Antibody Fv variants against a Bacteroidota HMA domain-containing protein

The surface this antibody Fv covers consists of β-strands, neighbouring loops and a short helical stretch near the C-terminus, with acidic side chains set among hydrophobic ones. It belongs to an HMA domain-containing protein from Bacteroidota, of which the sequence shown may be a single domain.

Target: MTLRIKIKNCTDCKMSITKEPEAVEAFINSKEKIEVETNDQEDNISINIGKNEDGTIYVQIWDALKTEYVIYKDGKNLFEEYL

Starting Fv: VH: QVQLVQSGAEVKKPGASVKVSCKAFGYTFTIVAMHWVRQAPGQGLEWVGWIFPASGRTNYAQKFQGRVTMTRDTSISTAYMELSRLRSDDTAVYYCARFYKLSGNTFIWGQGTMVTVSS VL: DIQMTQSPSSVSASVGDRVTIACRASESVRRYLNWYQQRPGKAPQLLIYAASSLQSGVPSRFSGSGSGTDFTLTINSLQPEDFATYYCQQTGSRGSTFGGGTKLEIK

Folding the sequences together gives this model.
């Protein structure tokens, strides 16, 4: 079963996206969106949202267990060049 | 090819500050958190904190809150850890480290920086 | 901060023995648990990541198991080069902490 979660940056600023457990970070611009996709039927994706010191939002995405999941932006793996 | 190169050993007096640098080679510095870990002579490993180089966001171990500042300069792929109000029990080897495997890359530790605090 | 409790603090063993080292977290770290080997005067070297995944180049006599709060490192058929100190580590964006270490000594 494929789980898909869509997240859109509706703020006026850049939003940071962190993928765990890799601890990688990228940014998406205002009005941009990402899609979190996982094939693991036993895992839950966790999403933590907070503020950076400058008031911008960060979104930290976790996988509950060892599972393969991908974060897409515009149909491409957001972290492709680093994986 | 991938490596972390740290600044040289430091000798400091109690009450002073020290700033250790860590330059990253062979990977995109901004993509992943940089951790700092220390080890006092004959003792275990102690996590100090991390910094995300792109955002500058930090997280410090409770023990060091208020005494440690982590920064970076992304133009030279370098992370910094500054520890203030030094005391003798801050004598340790300080390591920078990357604690996750990316695209076949392993966890990477710097060579360590000895900081000696003595009067 | 998550506390990591490692036991035993030291163990004496002979070449060929099987050794098991335990690590307990004060709250669930799921599978975000690593094991390191450290020889005197050297930086730590990764053995196991994600609780049970063997790092490239590490001999198959090393294995890790567990999830949540209770984890073990097992060394089957000890070799002379295995006499070192071993640390567990939880890590992630919430921070990282290490166990107190287990010194493995030759009997």
């Amino acid at each position: 079963m494929t789980l898909r979660i869509k997240i859109k940056n509706c703020t006026d600023c850049k939003m940071s996206i962190t993928k765990e457990p890799e601890a990688v970070e990228a940014f998406i611009n205002s009005k941009e969106k990402i899609e979190v996709e996982t094939n693991d039927q036993e895992d839950n994706i966790s999403i933590n949202i907070g503020k950076n010191e400058d008031g911008t939002i960060y979104v930290q995405i976790w996988d509950a267990l060892k599972t393969e999941y991908v974060i897409y932006k515009d149909g491409k793996n957001l972290f492709e060049e680093y994986l | 090819q991938v490596q972390l190169v740290q600044s040289g050993a430091e000798v400091k007096k109690p009450g002073a500050s020290v700033k250790v640098s860590c330059k990253a080679f062979g990977y995109t510095f901004t993509i992943v958190a940089m951790h700092w870990v220390r080890q006092a002579p004959g003792q275990g490993l102690e996590w100090v904190g991390w910094i995300f180089p792109a955002s500058g966001r930090t997280n410090y171990a409770q023990k060091f809150q208020g005494r440690v500042t982590m920064t970076r300069d992304t133009s030279i792929s370098t992370a910094y850890m500054e520890l203030s109000r030094l005391r003798s029990d801050d004598t340790a080897v300080y390591y920078c480290a990357r604690f996750y495997k990316l695209s076949g890359n392993t966890f990477i530790w710097g060579q360590g920086t000895m900081v000696t605090v003595s009067s | 901060d998550i506390q990591m409790t490692q036991s035993p603090s030291s163990v004496s063993a002979s070449v060929g023995d099987r050794v098991t080292i335990a690590c307990r977290a004060s709250e669930s770290v799921r599978r975000y648990l690593n094991w390191y080997q450290q020889r005197p005067g050297k930086a730590p070297q990764l053995l196991i990541y994600a609780a049970s995944s063997l790092q490239s180049g590490v001999p198959s006599r090393f294995s890790g198991s567990g999830s949540g709060t209770d984890f073990t490192l097992t060394i089957n058929s000890l070799q002379p080069e295995d006499f070192a100190t071993y640390y567990c580590q939880q890590t992630g964006s919430r921070g990282s902490t290490f166990g107190g270490g287990t010194k493995l000594e030759i009997k």

All structures and binding outcomes here are predictions, with no affinity measurements behind them. Binder residues carry the prefix VH or VL, and unprefixed residues belong to the target. Numbering runs sequentially along each chain and follows no antibody scheme. Each step is made on, and compared with, the parent sequence, meaning the best design up to that point.

Step 1. VH V32M + R57Y changes a CDR-H1 valine that rests on the target's A23, and a CDR-H2 arginine that hydrogen-bonds to T18 and lies against Y58. The pair is predicted to bind worse and is dropped. The variant cannot be placed reliably on the target, so its contacts are unknown. Crowding by the longer methionine or loss of the arginine's polar tip could be responsible.

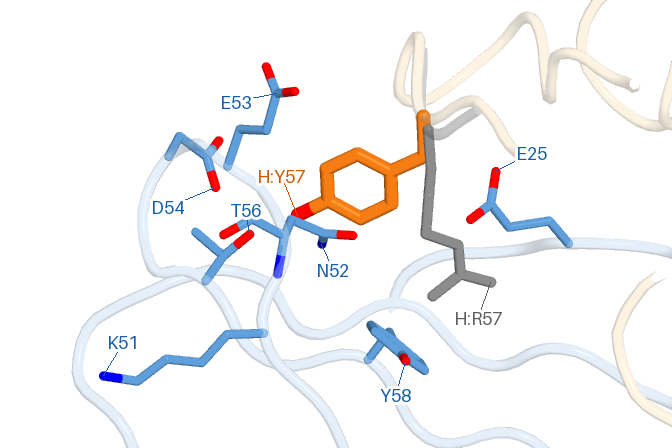
VH R57Y overlaid on the parent pose, with the old side chain gray, the new one orange and target residues, including E25, N52 and Y58, blue. Here and below, any dashes link polar atoms that lie close in one sampled model; the discussion ignores those that don't recur across predictions.

Step 2. VH F52R replaces the CDR-H2 ring that covers strand residues T18, A23 and E25. Predicted affinity decreases. No dependable model of the complex emerges, but a flat hydrophobic face probably suits this patch better than a flexible cation, despite the glutamates nearby.

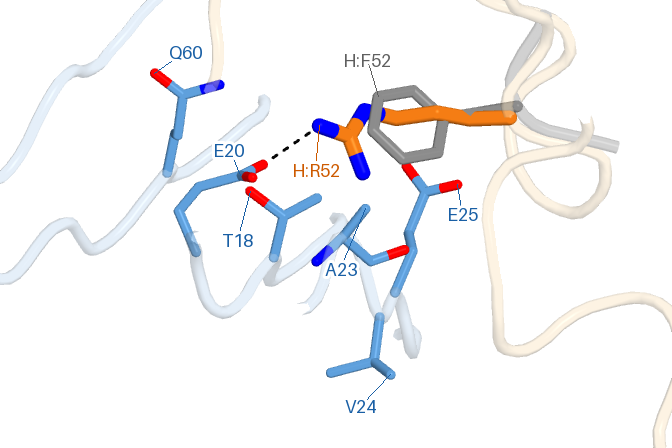
VH F52R beside target residues T18, A23 and E25.

Step 3. VL S93V alters a CDR-L3 serine in contact with E20 and Q60. The change is predicted to be tolerated, with no clear advantage, and is not kept. The binder shifts, leaving the valine just grazing P21 and W62. Contacts are traded elsewhere: V24 passes from VH I31 to VH F52, for instance, and VH L102 reaches Y82 while VL R31 leaves L65. These exchanges may roughly cancel.

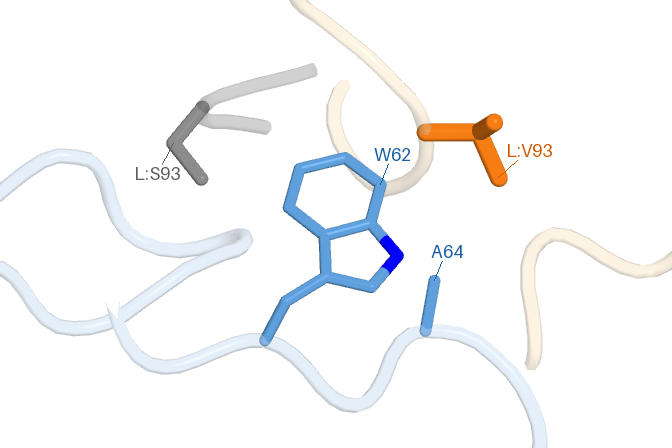
VL S93V near W62 and A64, with the parent overlaid on the variant's pose.

Step 4. VL R30E reverses the charge of a CDR-L1 residue that leans on loop residue A64. It is predicted to be harmless, though no improvement, so the parent sequence stands. Glutamate makes the same contact with A64, suggesting that charge matters little at this position.

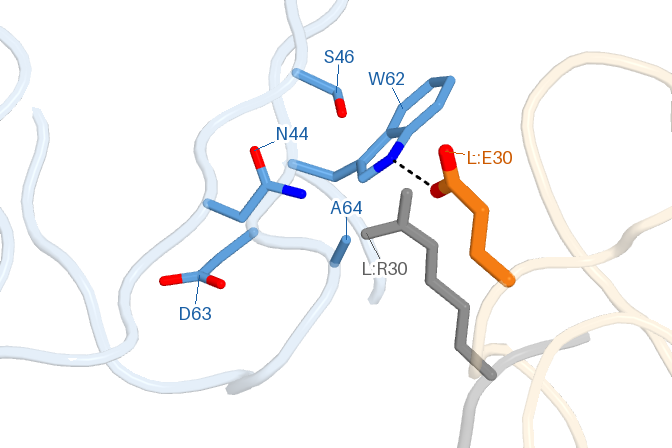
VL R30E next to W62, D63 and A64.

Step 5. VH A54L enlarges a CDR-H2 alanine that touches F27. The result is a large predicted gain, and this variant becomes the parent sequence. Leucine extends along E25, A26 and F27, and VH R57 forms a salt bridge with E25. Fuller coverage of the strand and the new charge pair may both contribute, although this does not establish that the position needs bulk.

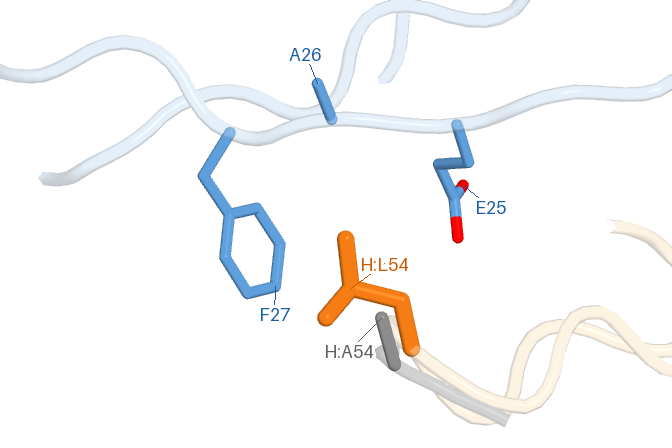
VH A54L against E25, A26 and F27.

Step 6. VH S55E changes a CDR-H2 serine that hydrogen-bonds to E25 through both its backbone and its hydroxyl. Predicted affinity decreases sharply, and no convincing bound arrangement is found. The likely cause is that a small hydrogen-bond donor gives way to a longer, negative side chain facing the target's own carboxylate.

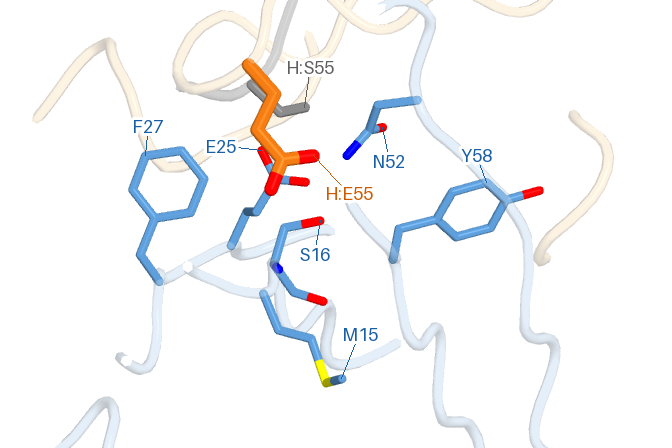
VH S55E overlaid on the parent pose, near E25, F27, N52 and Y58.

Step 7. VH I31R + L54A changes two residues along the same target strand. The CDR-H1 isoleucine nestles against V24, F79 and Y82 and shares a backbone hydrogen bond with E25, while the leucine covers E25 to F27. The combination is predicted to be damaging. Arginine keeps the backbone bond and Y82 and forms a salt bridge with E81, but gives up V24 and F79. Alanine reaches only F27, and VH V32 leaves A23. Reduced hydrophobic contact at either site could explain the result.

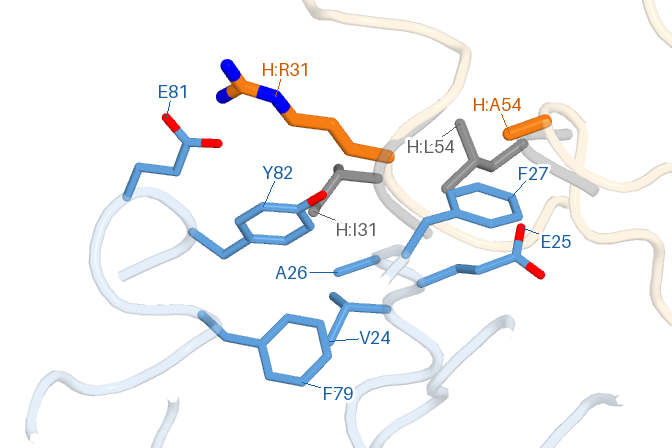
VH I31R + L54A with the V24 to F27 stretch, F79, E81 and Y82.

Step 8. VH I31R alone replaces the isoleucine lying on V24, F79 and Y82, with VH L54 left in place. This variant is predicted to bind worse. Arginine retains only the Y82 contact and the backbone bond to E25, and VH V32 loses A23 and V24. The hydrophobic patch between strand and helix appears to prefer a compact nonpolar side chain.

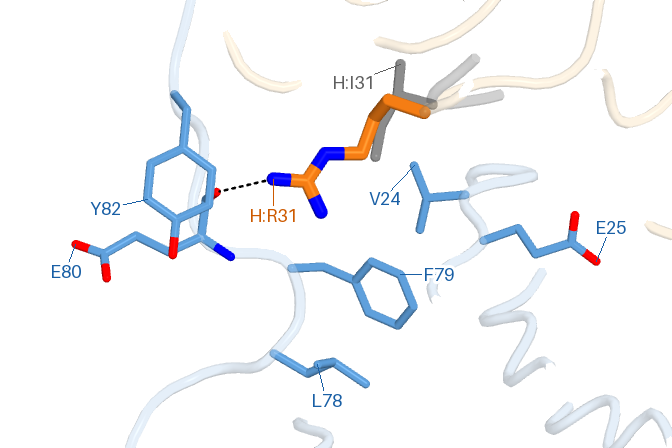
VH I31R among V24, E25, F79 and Y82.

Step 9. VH S103F + VL Y32I involves both chains. In the parent sequence, the CDR-H3 serine bonds backbone to backbone with Y82, while the CDR-L1 tyrosine sits against P21 and W62 and hydrogen-bonds to the backbone of D63 and K66. The outcome is a predicted loss. Phenylalanine meets Y82 and L83 without the backbone bond, isoleucine touches P21 and A64, and VL S93 loses W62. The new nonpolar contacts may not repay the missing hydrogen bonds, but the effects of the two changes cannot be separated.

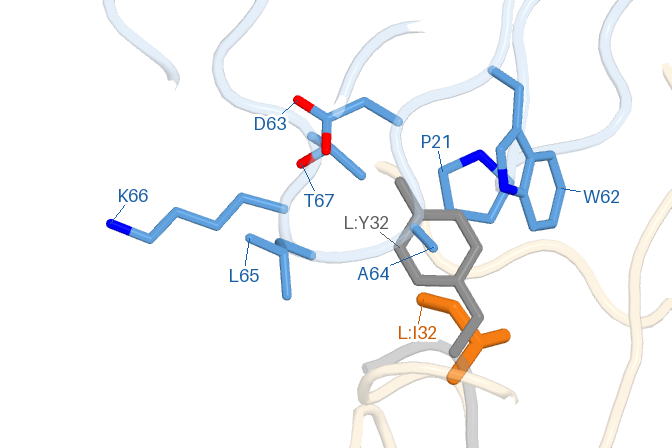
VL Y32I with P21 and the W62 to T67 stretch.

Step 10. VH I31R + S103F replaces the isoleucine on V24, F79 and Y82 together with the serine bonded to the Y82 backbone. The pairing is predicted to be harmful. Arginine holds the E25 backbone and pairs with E81 but leaves the hydrophobic patch, and phenylalanine finds no consistent partner. VH V32 trades A23 and V24 for Y82, and VH Y100 loses E22. Given step 8, the arginine could account for this by itself.

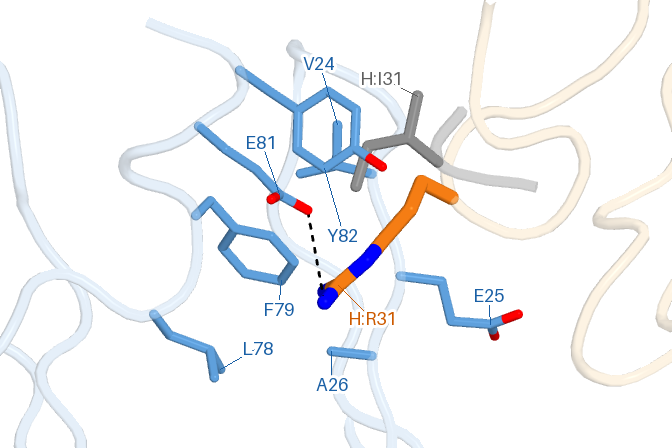
VH I31R with V24, E25, F79, E81 and Y82.

Step 11. VH R57W exchanges the arginine that now hydrogen-bonds to T18, forms a salt bridge with E25 and lies on Y58. A large predicted loss follows, and the binder's position becomes uncertain. Tryptophan has no positive charge, and its rigid rings probably fit poorly where a slender side chain lay.

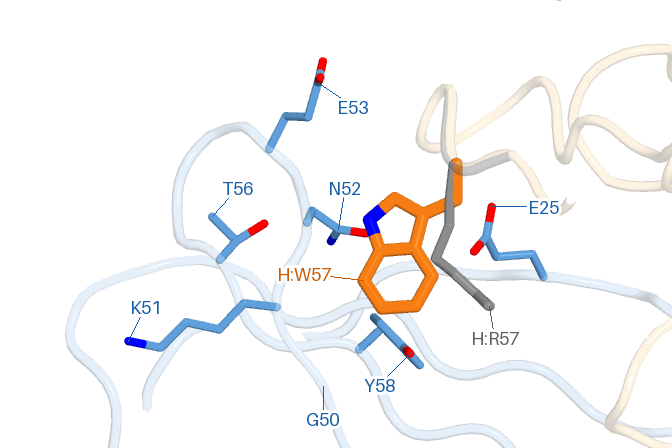
VH R57W overlaid on the parent pose, near E25, N52 and Y58.

Step 12. VH R57N puts a small polar residue in place of the same arginine, with its contacts to T18, E25 and Y58. The variant is predicted to bind far worse and yields no trustworthy complex. Since a small and a large replacement fare alike, arginine's combination of reach, charge and hydrogen bonding seems to be what counts.

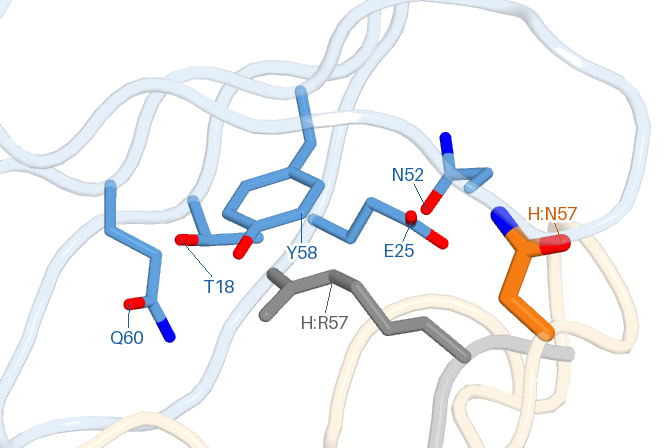
VH R57N near T18, E25 and Y58.

Step 13. VH Y100N + S103K changes two CDR-H3 residues, a tyrosine resting on P21 and E22 and the serine bonded to the Y82 backbone. Together they are predicted to be advantageous, and both enter the parent sequence. Their own contacts do not explain this, as asparagine only brushes Y82 and lysine has no stable partner. The binder shifts, however: VH F52 gains V24, VH F99 gains A23, and VH N105 hydrogen-bonds to the P21 backbone. Meanwhile VH I31 loses V24, VH V32 loses A23 and VL Y32 loses W62. The benefit may come from this reseating, and neither change can be credited alone.

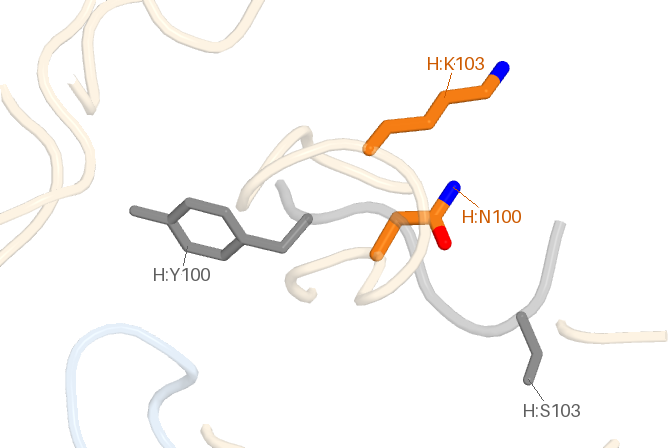
VH Y100N + S103K with the parent overlaid on the variant's pose and no target residue near enough to draw.

Step 14. VH L54I swaps the leucine spanning E25, A26 and F27 for its isomer. Predicted affinity decreases. Isoleucine keeps E25 and F27 but misses A26, while VH I31 picks up E81. Branching next to the backbone may restrict how this part of CDR-H2 settles against the strand.

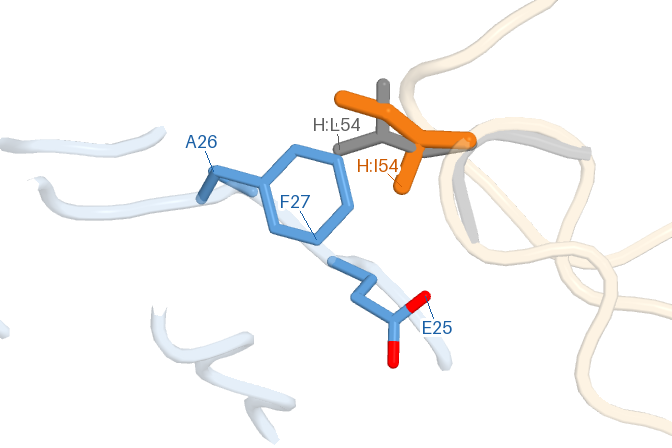
VH L54I alongside E25, A26 and F27.

Step 15. VH F99W + VL R31E changes a CDR-H3 phenylalanine on A23 and a CDR-L1 arginine that touches the similarly charged K66. The pair is predicted to be damaging. Tryptophan spreads over P21, E22 and A23, and glutamate stays against K66 without forming a salt bridge. Elsewhere, VH F52 loses V24 and VL R30 loses a hydrogen bond to the L65 backbone. These disturbances may outweigh the wider ring contact and the relief of repulsion, though which change causes them is unclear.

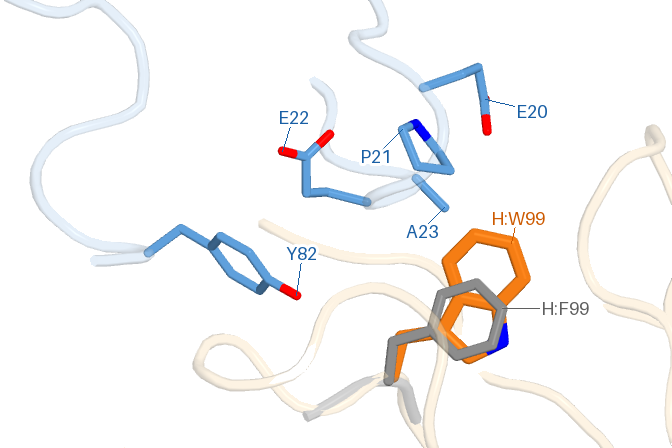
VH F99W with P21, E22, A23 and Y82.

Step 16. VH R57Q + VL Y32T replaces an arginine and a tyrosine that, in the current parent sequence, lie on Y58 and P21 respectively. Predicted affinity decreases steeply, with no reliable structure to inspect. Steps 11 and 12 make the arginine's removal a plausible cause, though the smaller threonine may also cover P21 less well.

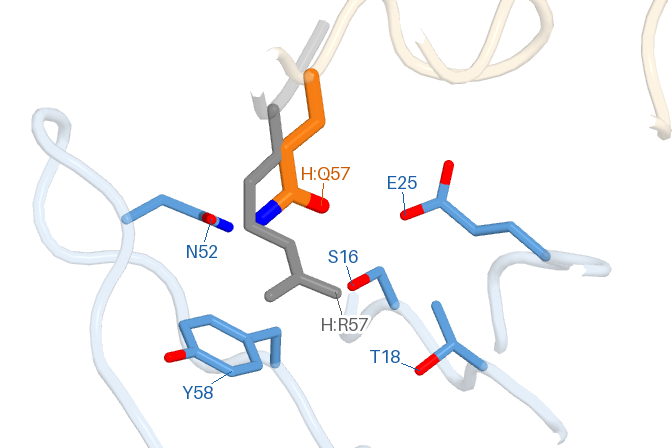
VH R57Q overlaid on the parent pose, near T18, E25 and Y58.

Step 17. VH R57L + VL T91P changes the arginine on Y58 and a CDR-L3 threonine in glancing contact with P21. This is predicted to be very harmful, and the binding mode is left unresolved. Leucine probably cannot stand in for the long, charged arginine, and proline could separately distort CDR-L3.

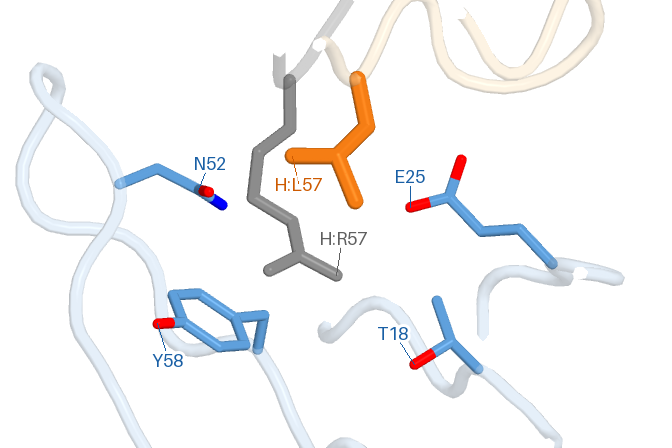
VH R57L overlaid on the parent pose, with T18, E25, N52 and Y58.

Step 18. VH L54G removes the side chain covering E25, A26 and F27. Predicted affinity increases, and the change is kept. Glycine only skims E25 and F27, so local packing does not explain the result. Farther away, VH I31 gains E81 and the backbone of VH F99 hydrogen-bonds to Y82. Glycine may free the loop and let the whole binder settle differently, whereas leucine offers direct coverage and alanine and isoleucine provide neither benefit in full.

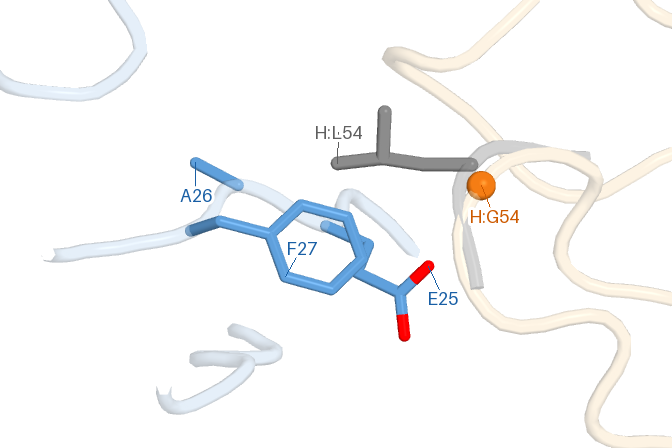
VH L54G beside E25, A26 and F27.

The best design overall is the variant from step 18. It differs from the start by VH A54G + Y100N + S103K, is predicted to bind far better, and has a confidently modelled interface.

Final Fv: VH: QVQLVQSGAEVKKPGASVKVSCKAFGYTFTIVAMHWVRQAPGQGLEWVGWIFPGSGRTNYAQKFQGRVTMTRDTSISTAYMELSRLRSDDTAVYYCARFNKLKGNTFIWGQGTMVTVSS VL: DIQMTQSPSSVSASVGDRVTIACRASESVRRYLNWYQQRPGKAPQLLIYAASSLQSGVPSRFSGSGSGTDFTLTINSLQPEDFATYYCQQTGSRGSTFGGGTKLEIK

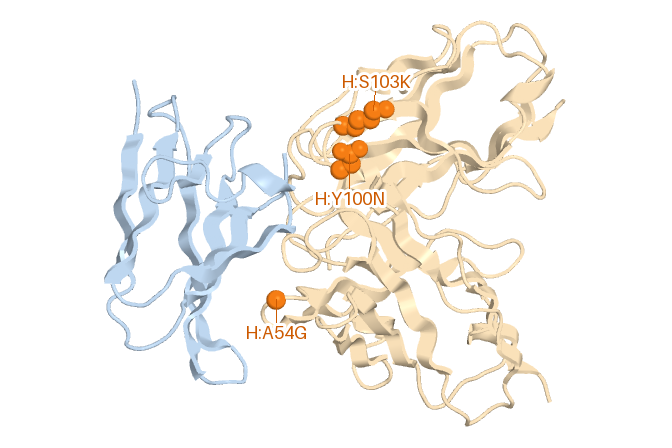
The whole final complex, with the target pale blue, the binder pale orange and the side chains that differ from the start as orange spheres.

The predictions favor a binder that holds the target's A23 to E25 strand with CDR-H1 and CDR-H2. VH I31 and VH A33 pair with its backbone, and VH I31 also supplies a compact nonpolar side chain against Y82. The preferred side chains in CDR-H2 are an aromatic ring at VH 52, a small hydrogen-bond donor for E25 at VH 55, and arginine at VH 57 to reach T18 and Y58. At VH 54 glycine is favored over leucine, and leucine over alanine or isoleucine, so size alone is a poor guide.

In CDR-H3, the favored design carries VH N100 and VH K103 as a pair, while their neighbours make the contacts: VH F99 with A23 and Y82, VH K101 with Y82, L83 and, by a salt bridge, E22, and VH N105 with the P21 backbone. VL Y32 covers P21 and seems worth keeping, although it is only ever changed in combination. VL 30 and VL 93 each accept the one substitution tried. The predictions argue most strongly against replacing VH R57 or putting glutamate at VH 55, and also against arginine at the hydrophobic positions VH 31 and VH 52, however acidic the surrounding surface.